The target was a bacterial acetylglutamate kinase.

Target sequence: MTPLTVIKIGGNVIDNPAALSQFLTAFAKLPGAKILVHGGGKIATQVAEKLGVQTTMIEGRRITDQPMLDVVTMVYGGLVNKQIVAKLQTLEVNAIGLTGADAGTVLAQKRPVTAIDYGFVGDIIDVDSGRIQAMLMQGLTPVYAPLTYDQTGSLLNTNADTMASTIAVDMTQRNAVTLVYCFEKKGVLTDPDDNDSVIAELTPKLYAEYKAAGTINKGMIPKLDNAFAALQNGVAKVIICHADEVGAAVSQQGAGTVLSQ

Starting nanobody, numbered sequentially along the chain: AVQLQASGGGFVQPGGSLRLSCAASGFTFSTYGMGWFRQAPGKEREFVSSIHPLRGDTNYADSVKGRFTISRDNSKNTVYLQMNSLRAEDTATYYCAKREVRGGLPLAYYWGQGTQVTVSS

Structure prediction before any mutation:
Amino acid sequence: MTPLTVIKIGGNVIDNPAALSQFLTAFAKLPGAKILVHGGGKIATQVAEKLGVQTTMIEGRRITDQPMLDVVTMVYGGLVNKQIVAKLQTLEVNAIGLTGADAGTVLAQKRPVTAIDYGFVGDIIDVDSGRIQAMLMQGLTPVYAPLTYDQTGSLLNTNADTMASTIAVDMTQRNAVTLVYCFEKKGVLTDPDDNDSVIAELTPKLYAEYKAAGTINKGMIPKLDNAFAALQNGVAKVIICHADEVGAAVSQQGAGTVLSQ
Amino acid sequence: AVQLQASGGGFVQPGGSLRLSCAASGFTFSTYGMGWFRQAPGKEREFVSSIHPLRGDTNYADSVKGRFTISRDNSKNTVYLQMNSLRAEDTATYYCAKREVRGGLPLAYYWGQGTQVTVSS
């Protein structure tokens, strides 16, 4: 099984040029095959305002009607994605910037409307790991914007954490996959007011104990549930670490919180 | 309720052929990727093949590439596995699988019943 590292960075990295530059330098030094998945950040809201497109956020999620889909496509799939690709090329990483539509690699369906119509938001229904593997075998490093496509040809705004974990799980068919979530803290903390209270190793048993005791920040629970689901579906290791520590986190040195079975 | 009914297993000599079928119900068949997995006694379940729902692109494990062919017929809600040039190491229980959408969680597979394939002299 060939080693593969799938790394997700969020808006806290995307929105900070110094943090992004530092992360990409560390990412470039990672050995072996790798895939980067990025979130969107705040730039889409700024561009929407300049274009007269109203931004609406409900429960922390962007309502993505057609005008907003056009904005997030330009920002996530164009501006942010291609700036990352350009920087990686100068760091001698042969990056290829993708949405899920590119080479048909991540197919979704529009989320069914329930209480809230989020618009063009995708639930992933398939990943073409064979096509992604072919890119890796040619020495390319995929850089995914958080966009997918559906069977009607629409682009869909798609959760970057879910995109990263779904790609990671599907790539386990041919790879020993490490999934890394880059986070604004050093890892999962037992005390939110102590940045050094990092849990070094978190098993399902310990997670259940900490969750029952109220030790873990409630905002982390969806990310941890996603991470443990990835482990249950064949990902070899999941790491939650600060973006500045990604190199140490994947090395023998270690950093952040390692999730294990 | 999703149901996957795999059939067509049996005993075959090395170098022989079998065709597995998997009848699917309880979901919109054409929407989802389908696949085949297998499990030999004392081993973990392993990927054999998959077929993309939109384009029909196929993927194969290296151990079966060139010998096995996956196909689907959306009018019959059926996925097939044509297995040629069978070897003793292909002996396993073969499982039909459907992609399972899980919202904010990674994709998984829903597993059907297995069908036994035995390759022996």

All structures and binding outcomes here were computed predictions, and none was measured in an experiment.

## Design 1: H52F

So here's the deal with H52F: it was predicted to bind better, and it became the current lead. In CDR2, the histidine had only grazed the target, whereas phenylalanine rested against target L107, D126, V127 and D128. The larger, less polar ring probably fitted this strand surface more snugly. Binder D57 and R99 also gained packing, while binder Y60 lost its backbone hydrogen bond to target R174.

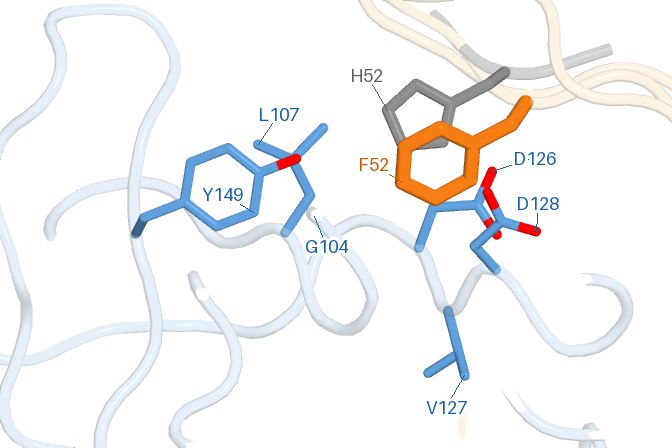
H52F, with the old side chain in gray, the new one in orange and target residues, including L107, D126, V127 and D128, in blue. Dashes in these pictures mark polar contacts in a single prediction; the text follows the consensus of the predictions, so the two can differ.

## Design 2: R55N

With R55N, predicted affinity held about level, so the edit was not kept. The CDR2 arginine had sat near another positive charge, target R131, and asparagine made only slight contact with that residue and target D128. Easing the repulsion brought no evident benefit, perhaps because it also removed a positive charge from beside the aspartate.

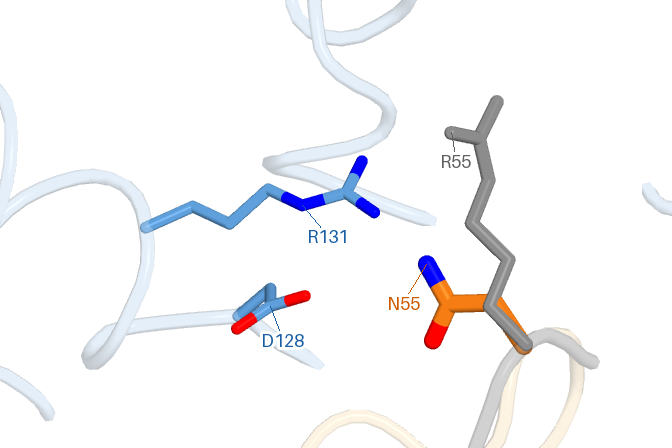
R55N beside target D128 and R131.

## Design 3: N59Y

The prediction for N59Y was impaired binding, and the current lead stayed. Binder N59, in CDR2, had hydrogen-bonded to target S129 and Q173. Tyrosine gave up both bonds and leaned on target G130 instead. Although binder Y60 regained its bond to target R174, a short polar side chain seemed to suit this spot better than a bulky ring.

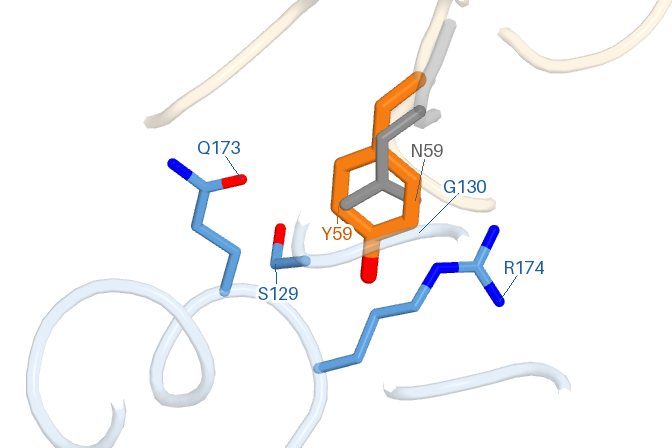
N59Y with target S129, G130, Q173 and R174.

## Design 4: G103N

For G103N, the computed call was no real difference, and the edit was dropped. The CDR3 glycine had skimmed target D123 and T162, and asparagine merely brushed D123. Binder G104 lost its backbone hydrogen bond to target T162, while binder L105 picked up contact with target D225. The added side chain apparently found little to hold.

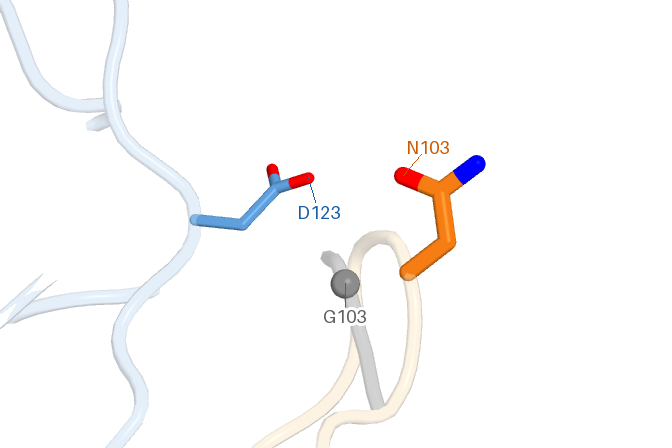
G103N near target D123.

## Design 5: R102V, G103P and A108G

R102V, G103P and A108G were worth a look, because together they improved predicted binding, and all three joined H52F in the current lead. Binder R102 and A108 had made marginal contact with target N233, as had binder G103 with target D123 and T162. None of the replacements touched the target consistently.

Nearby, binder L107 gained a backbone hydrogen bond to target T166, and binder L105 settled against target D225. Binder G104 lost its bond to target T162, and binder D57 its packing against target D128. Proline restricts a backbone and glycine frees it, so CDR3 may have seated itself differently, but no single edit could be credited.

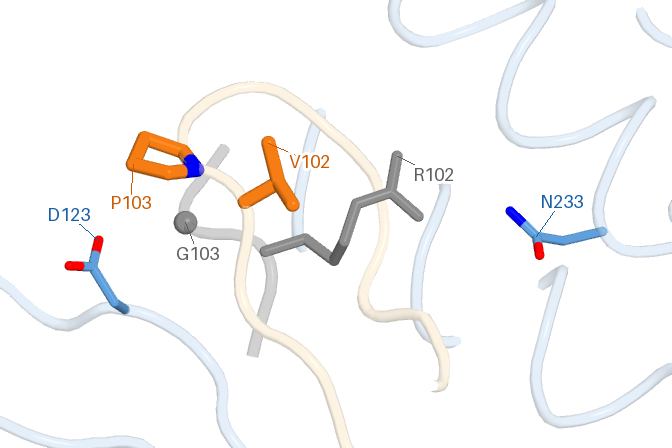
G103P and R102V with target D123 and N233.

## Design 6: Y32L, F52E and R99F

Against the current lead, the design with Y32L, F52E and R99F had far lower predicted affinity and was discarded. No reliable bound arrangement emerged, so the new contacts were unknown. Previously, binder Y32 in CDR1 had lain against target I125, binder F52 had covered target L107 and D126 to D128, and binder R99 had formed salt bridges with target D126 and D170. Adding a negative charge and removing a positive one beside these aspartates plausibly hurt, though the edits were not separated.

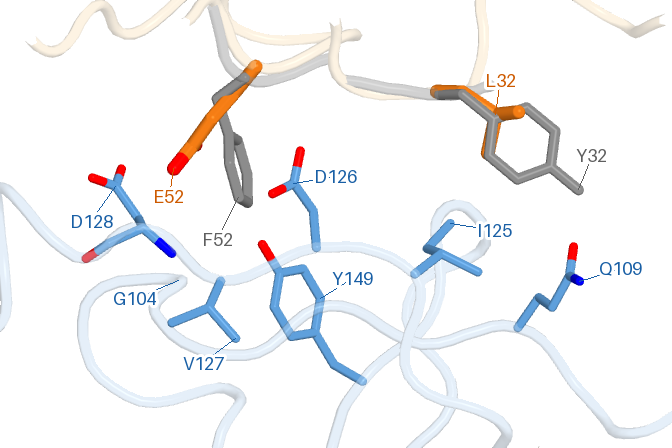
F52E and Y32L laid onto the earlier design's pose, near target I125, D126, V127 and D128.

## Design 7: P53L

Here's how P53L went: it was predicted to bind better and was carried into the current lead. The CDR2 proline had contacted target D126. Leucine kept that contact, reached target L107 and added a backbone hydrogen bond to target D126. Unlike proline, leucine has a backbone NH to donate, which may have helped along with its longer hydrophobic side chain. Elsewhere, binder L105 gained contact with target A229, while binder Y32 and R99 lost packing against target I125 and D126, respectively.

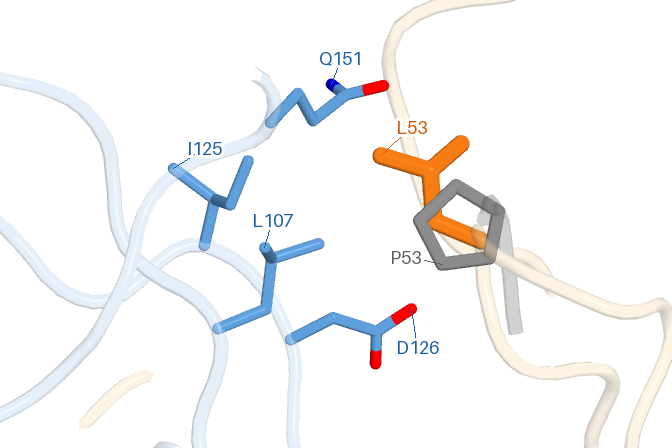
P53L with target L107, I125, D126 and Q151.

## Design 8: G33P, R55K and R99I

With G33P, R55K and R99I, predicted affinity worsened sharply, and none was kept. The nanobody could no longer be placed with confidence. In the current lead, binder G33 had just grazed target D126, and binder R55 had formed a salt bridge with target D128. Binder R99 had paired with target D126 and D170 and hydrogen-bonded to the backbone of target V127. Lysine preserves charge and isoleucine does not, making R99I a natural suspect, although proline could also have distorted CDR1.

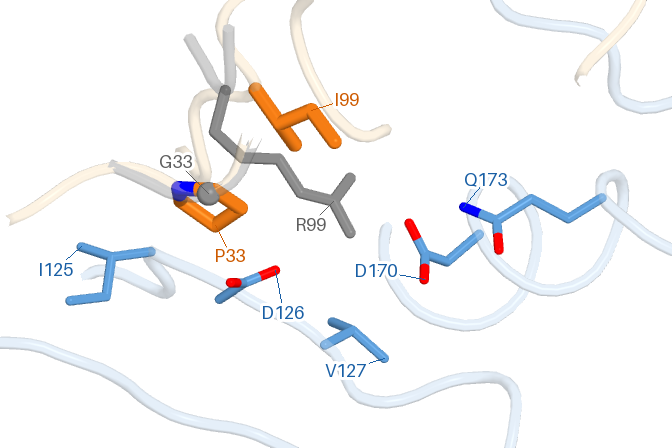
R99I and G33P laid onto the earlier design's pose, near target D126, V127 and D170.

## Design 9: F52M, N59D and G108Y

The prediction for F52M, N59D and G108Y was severely impaired binding, with no trustworthy pose, so the current lead stood. These edits removed the binder's ring from target L107 and D126 to D128, charged the residue that had bonded to target S129 and Q173, and added bulk where glycine had sat near target N233. Any of them could have contributed.

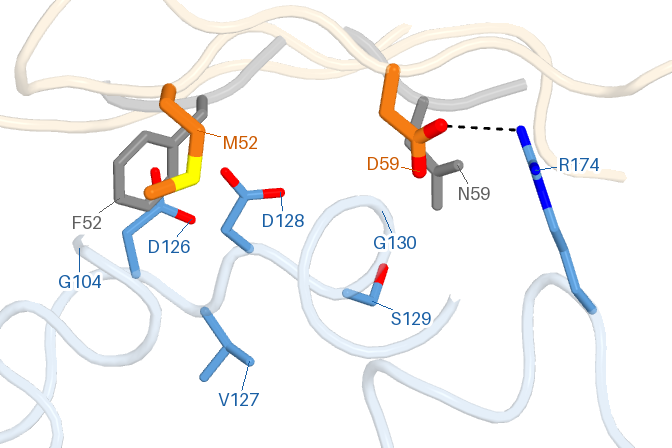
F52M and N59D with target residues including D126, D128, S129 and G130.

## Design 10: F52S, N59Q and L107F

For F52S, N59Q and L107F, the computed call was far worse, and the set was rejected. Serine retained only a faint touch on target D126 in place of the ring's broad contact. Glutamine kept the hydrogen bond to target S129 but traded target Q173 for the backbone of target G130. Binder F107 covered the same patch as leucine plus target V127, yet its backbone bond moved from target T166 to N233, suggesting a displaced loop. Either that shift or the lost ring may have outweighed the added contacts.

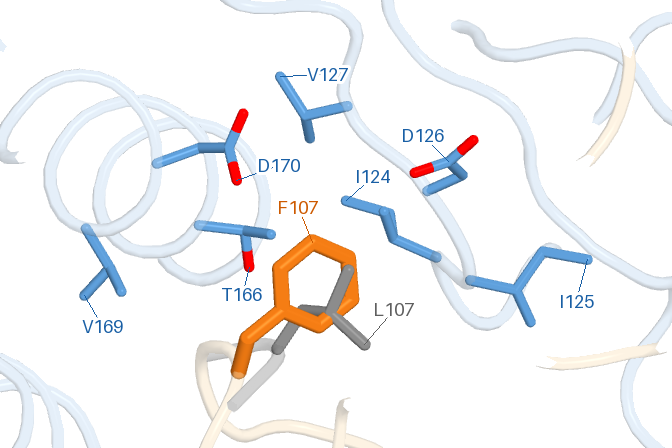
Binder L107F among target I124 to V127, T166, V169 and D170.

## Design 11: G104S

G104S was worth a look, because it left predicted binding about the same, though it was not adopted. This CDR3 position hydrogen-bonded to target N226 through its backbone both before and after, which probably explained why a small side chain was tolerated. Binder L105 lost contact with target A229 at no apparent cost.

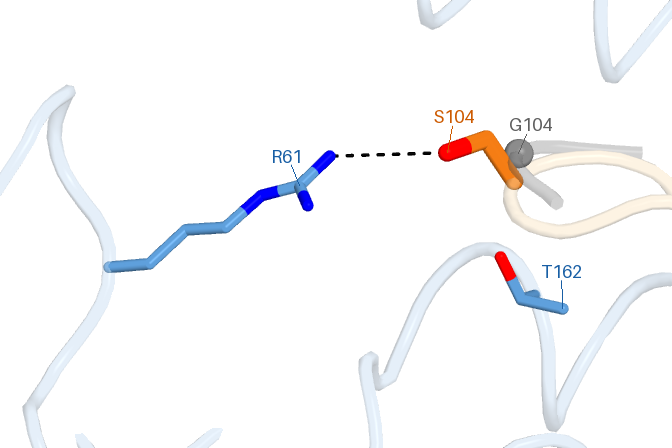
Binder G104S near target R61 and T162.

## Design 12: R99I

Compared with the current lead, R99I alone had far lower predicted affinity and was discarded. No dependable pose was found. Isoleucine could supply neither the salt bridges to target D126 and D170 nor a side-chain hydrogen bond to the backbone of target V127. This edit was therefore enough for the kind of collapse seen in design 8, suggesting that the arginine anchored CDR3 between a target strand and helix.

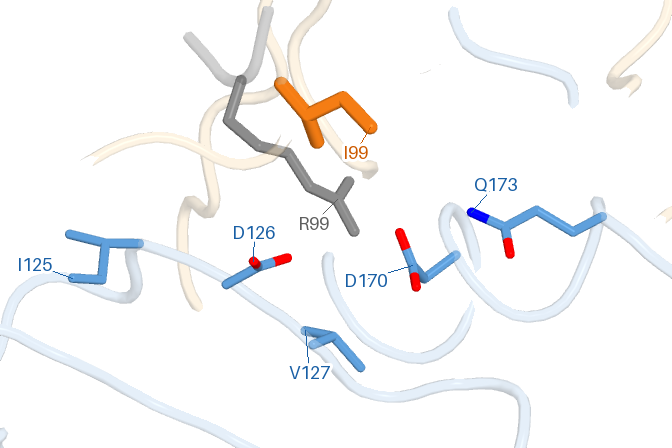
R99I laid onto the earlier design's pose, beside target D126, V127 and D170.

## Design 13: P106L

Here's the story with P106L: it was predicted to bind far worse, so proline stayed. The CDR3 proline had nestled against target S165, V169, N226, A229 and A230, all in helices. Leucine kept all but N226, but binder L105 came away from target D225 and A229, and binder L107 from target I124. The compact, rigid proline probably held its neighbors in place as well as filling its own niche.

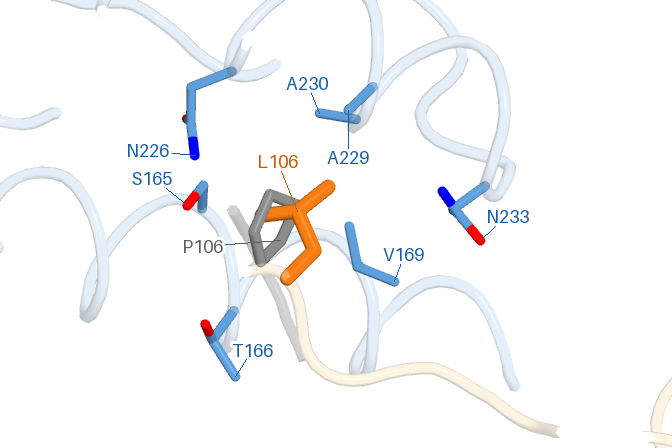
P106L with target residues including S165, V169, N226, A229 and A230.

## Design 14: N59Y, G104N and Y109S

With N59Y, G104N and Y109S, predicted affinity fell steeply, and the current lead was unchanged. The pose was too uncertain to read. Beforehand, binder N59 had bonded to target S129 and Q173, binder G104 had bonded to target N226, and binder Y109 had scarcely met target Q173. N59Y alone had hurt less on an earlier lead, so the CDR3 edits may have added to the damage.

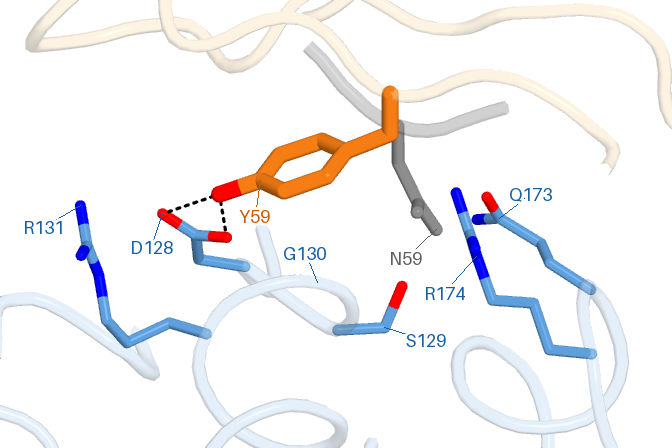
N59Y near target D128 to R131, Q173 and R174.

## Design 15: G104Q, L107K and Y109Q

The prediction for G104Q, L107K and Y109Q was greatly impaired binding, and these were dropped. Binder L107 had sat against target I124, I125, D126 and T166, with a backbone bond to T166. Lysine abandoned all of that for target N233, plausibly because its charge suited the partly hydrophobic patch poorly. Binder Q104 still hydrogen-bonded to target N226, while binder Q109 had no stable contact. Binder F52 and L105 lost packing as binder S50 and V101 gained contacts, a rearrangement that could not be pinned on one edit.

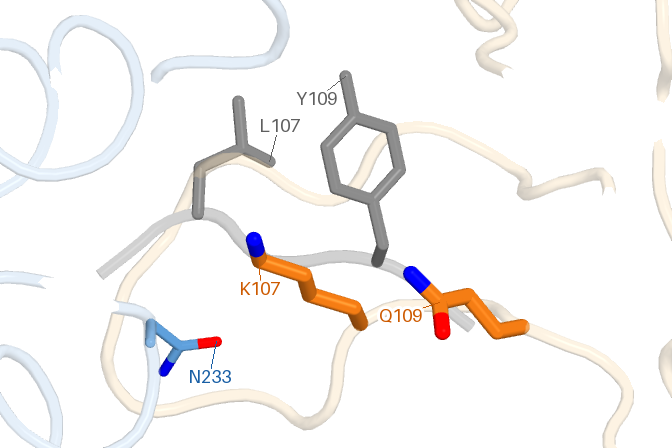
L107K and Y109Q near target N233, with the old binder laid onto the new pose.

## The final design and what the target favored

Design 7 was the best overall, carrying H52F, P53L, R102V, G103P and A108G. It was predicted to bind far better than the starting nanobody, with a confidently modelled interface.

Final sequence: AVQLQASGGGFVQPGGSLRLSCAASGFTFSTYGMGWFRQAPGKEREFVSSIFLLRGDTNYADSVKGRFTISRDNSKNTVYLQMNSLRAEDTATYYCAKREVVPGLPLGYYWGQGTQVTVSS

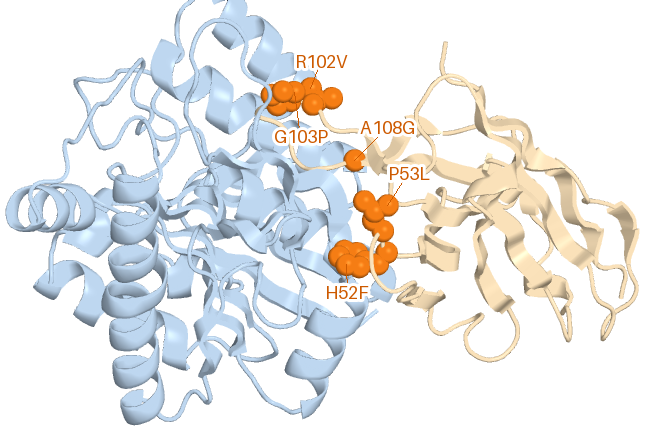
The final complex, with the target in pale blue, the binder in pale orange and the side chains that differ from the start as orange spheres.

In CDR2, the predictions favored an aromatic ring at binder position 52 and leucine at 53, both covering target L107 and D126, plus a short amide at 59 to reach target S129 and Q173. In CDR3, they favored arginine at 99 between target D126 and D170, proline at 106 against the helices, and leucine at 107 over target I124, I125 and T166, although that position was only edited alongside others.

The binder tolerated asparagine at 55 and 103 and serine at 104 with no predicted gain. The clearest things to avoid were replacing the charge at 99 with a hydrophobic side chain, swapping the proline at 106 for something bulkier, and putting a large ring at 59. Combinations that removed the ring at 52 or the leucine at 107 were also consistently predicted to bind far worse.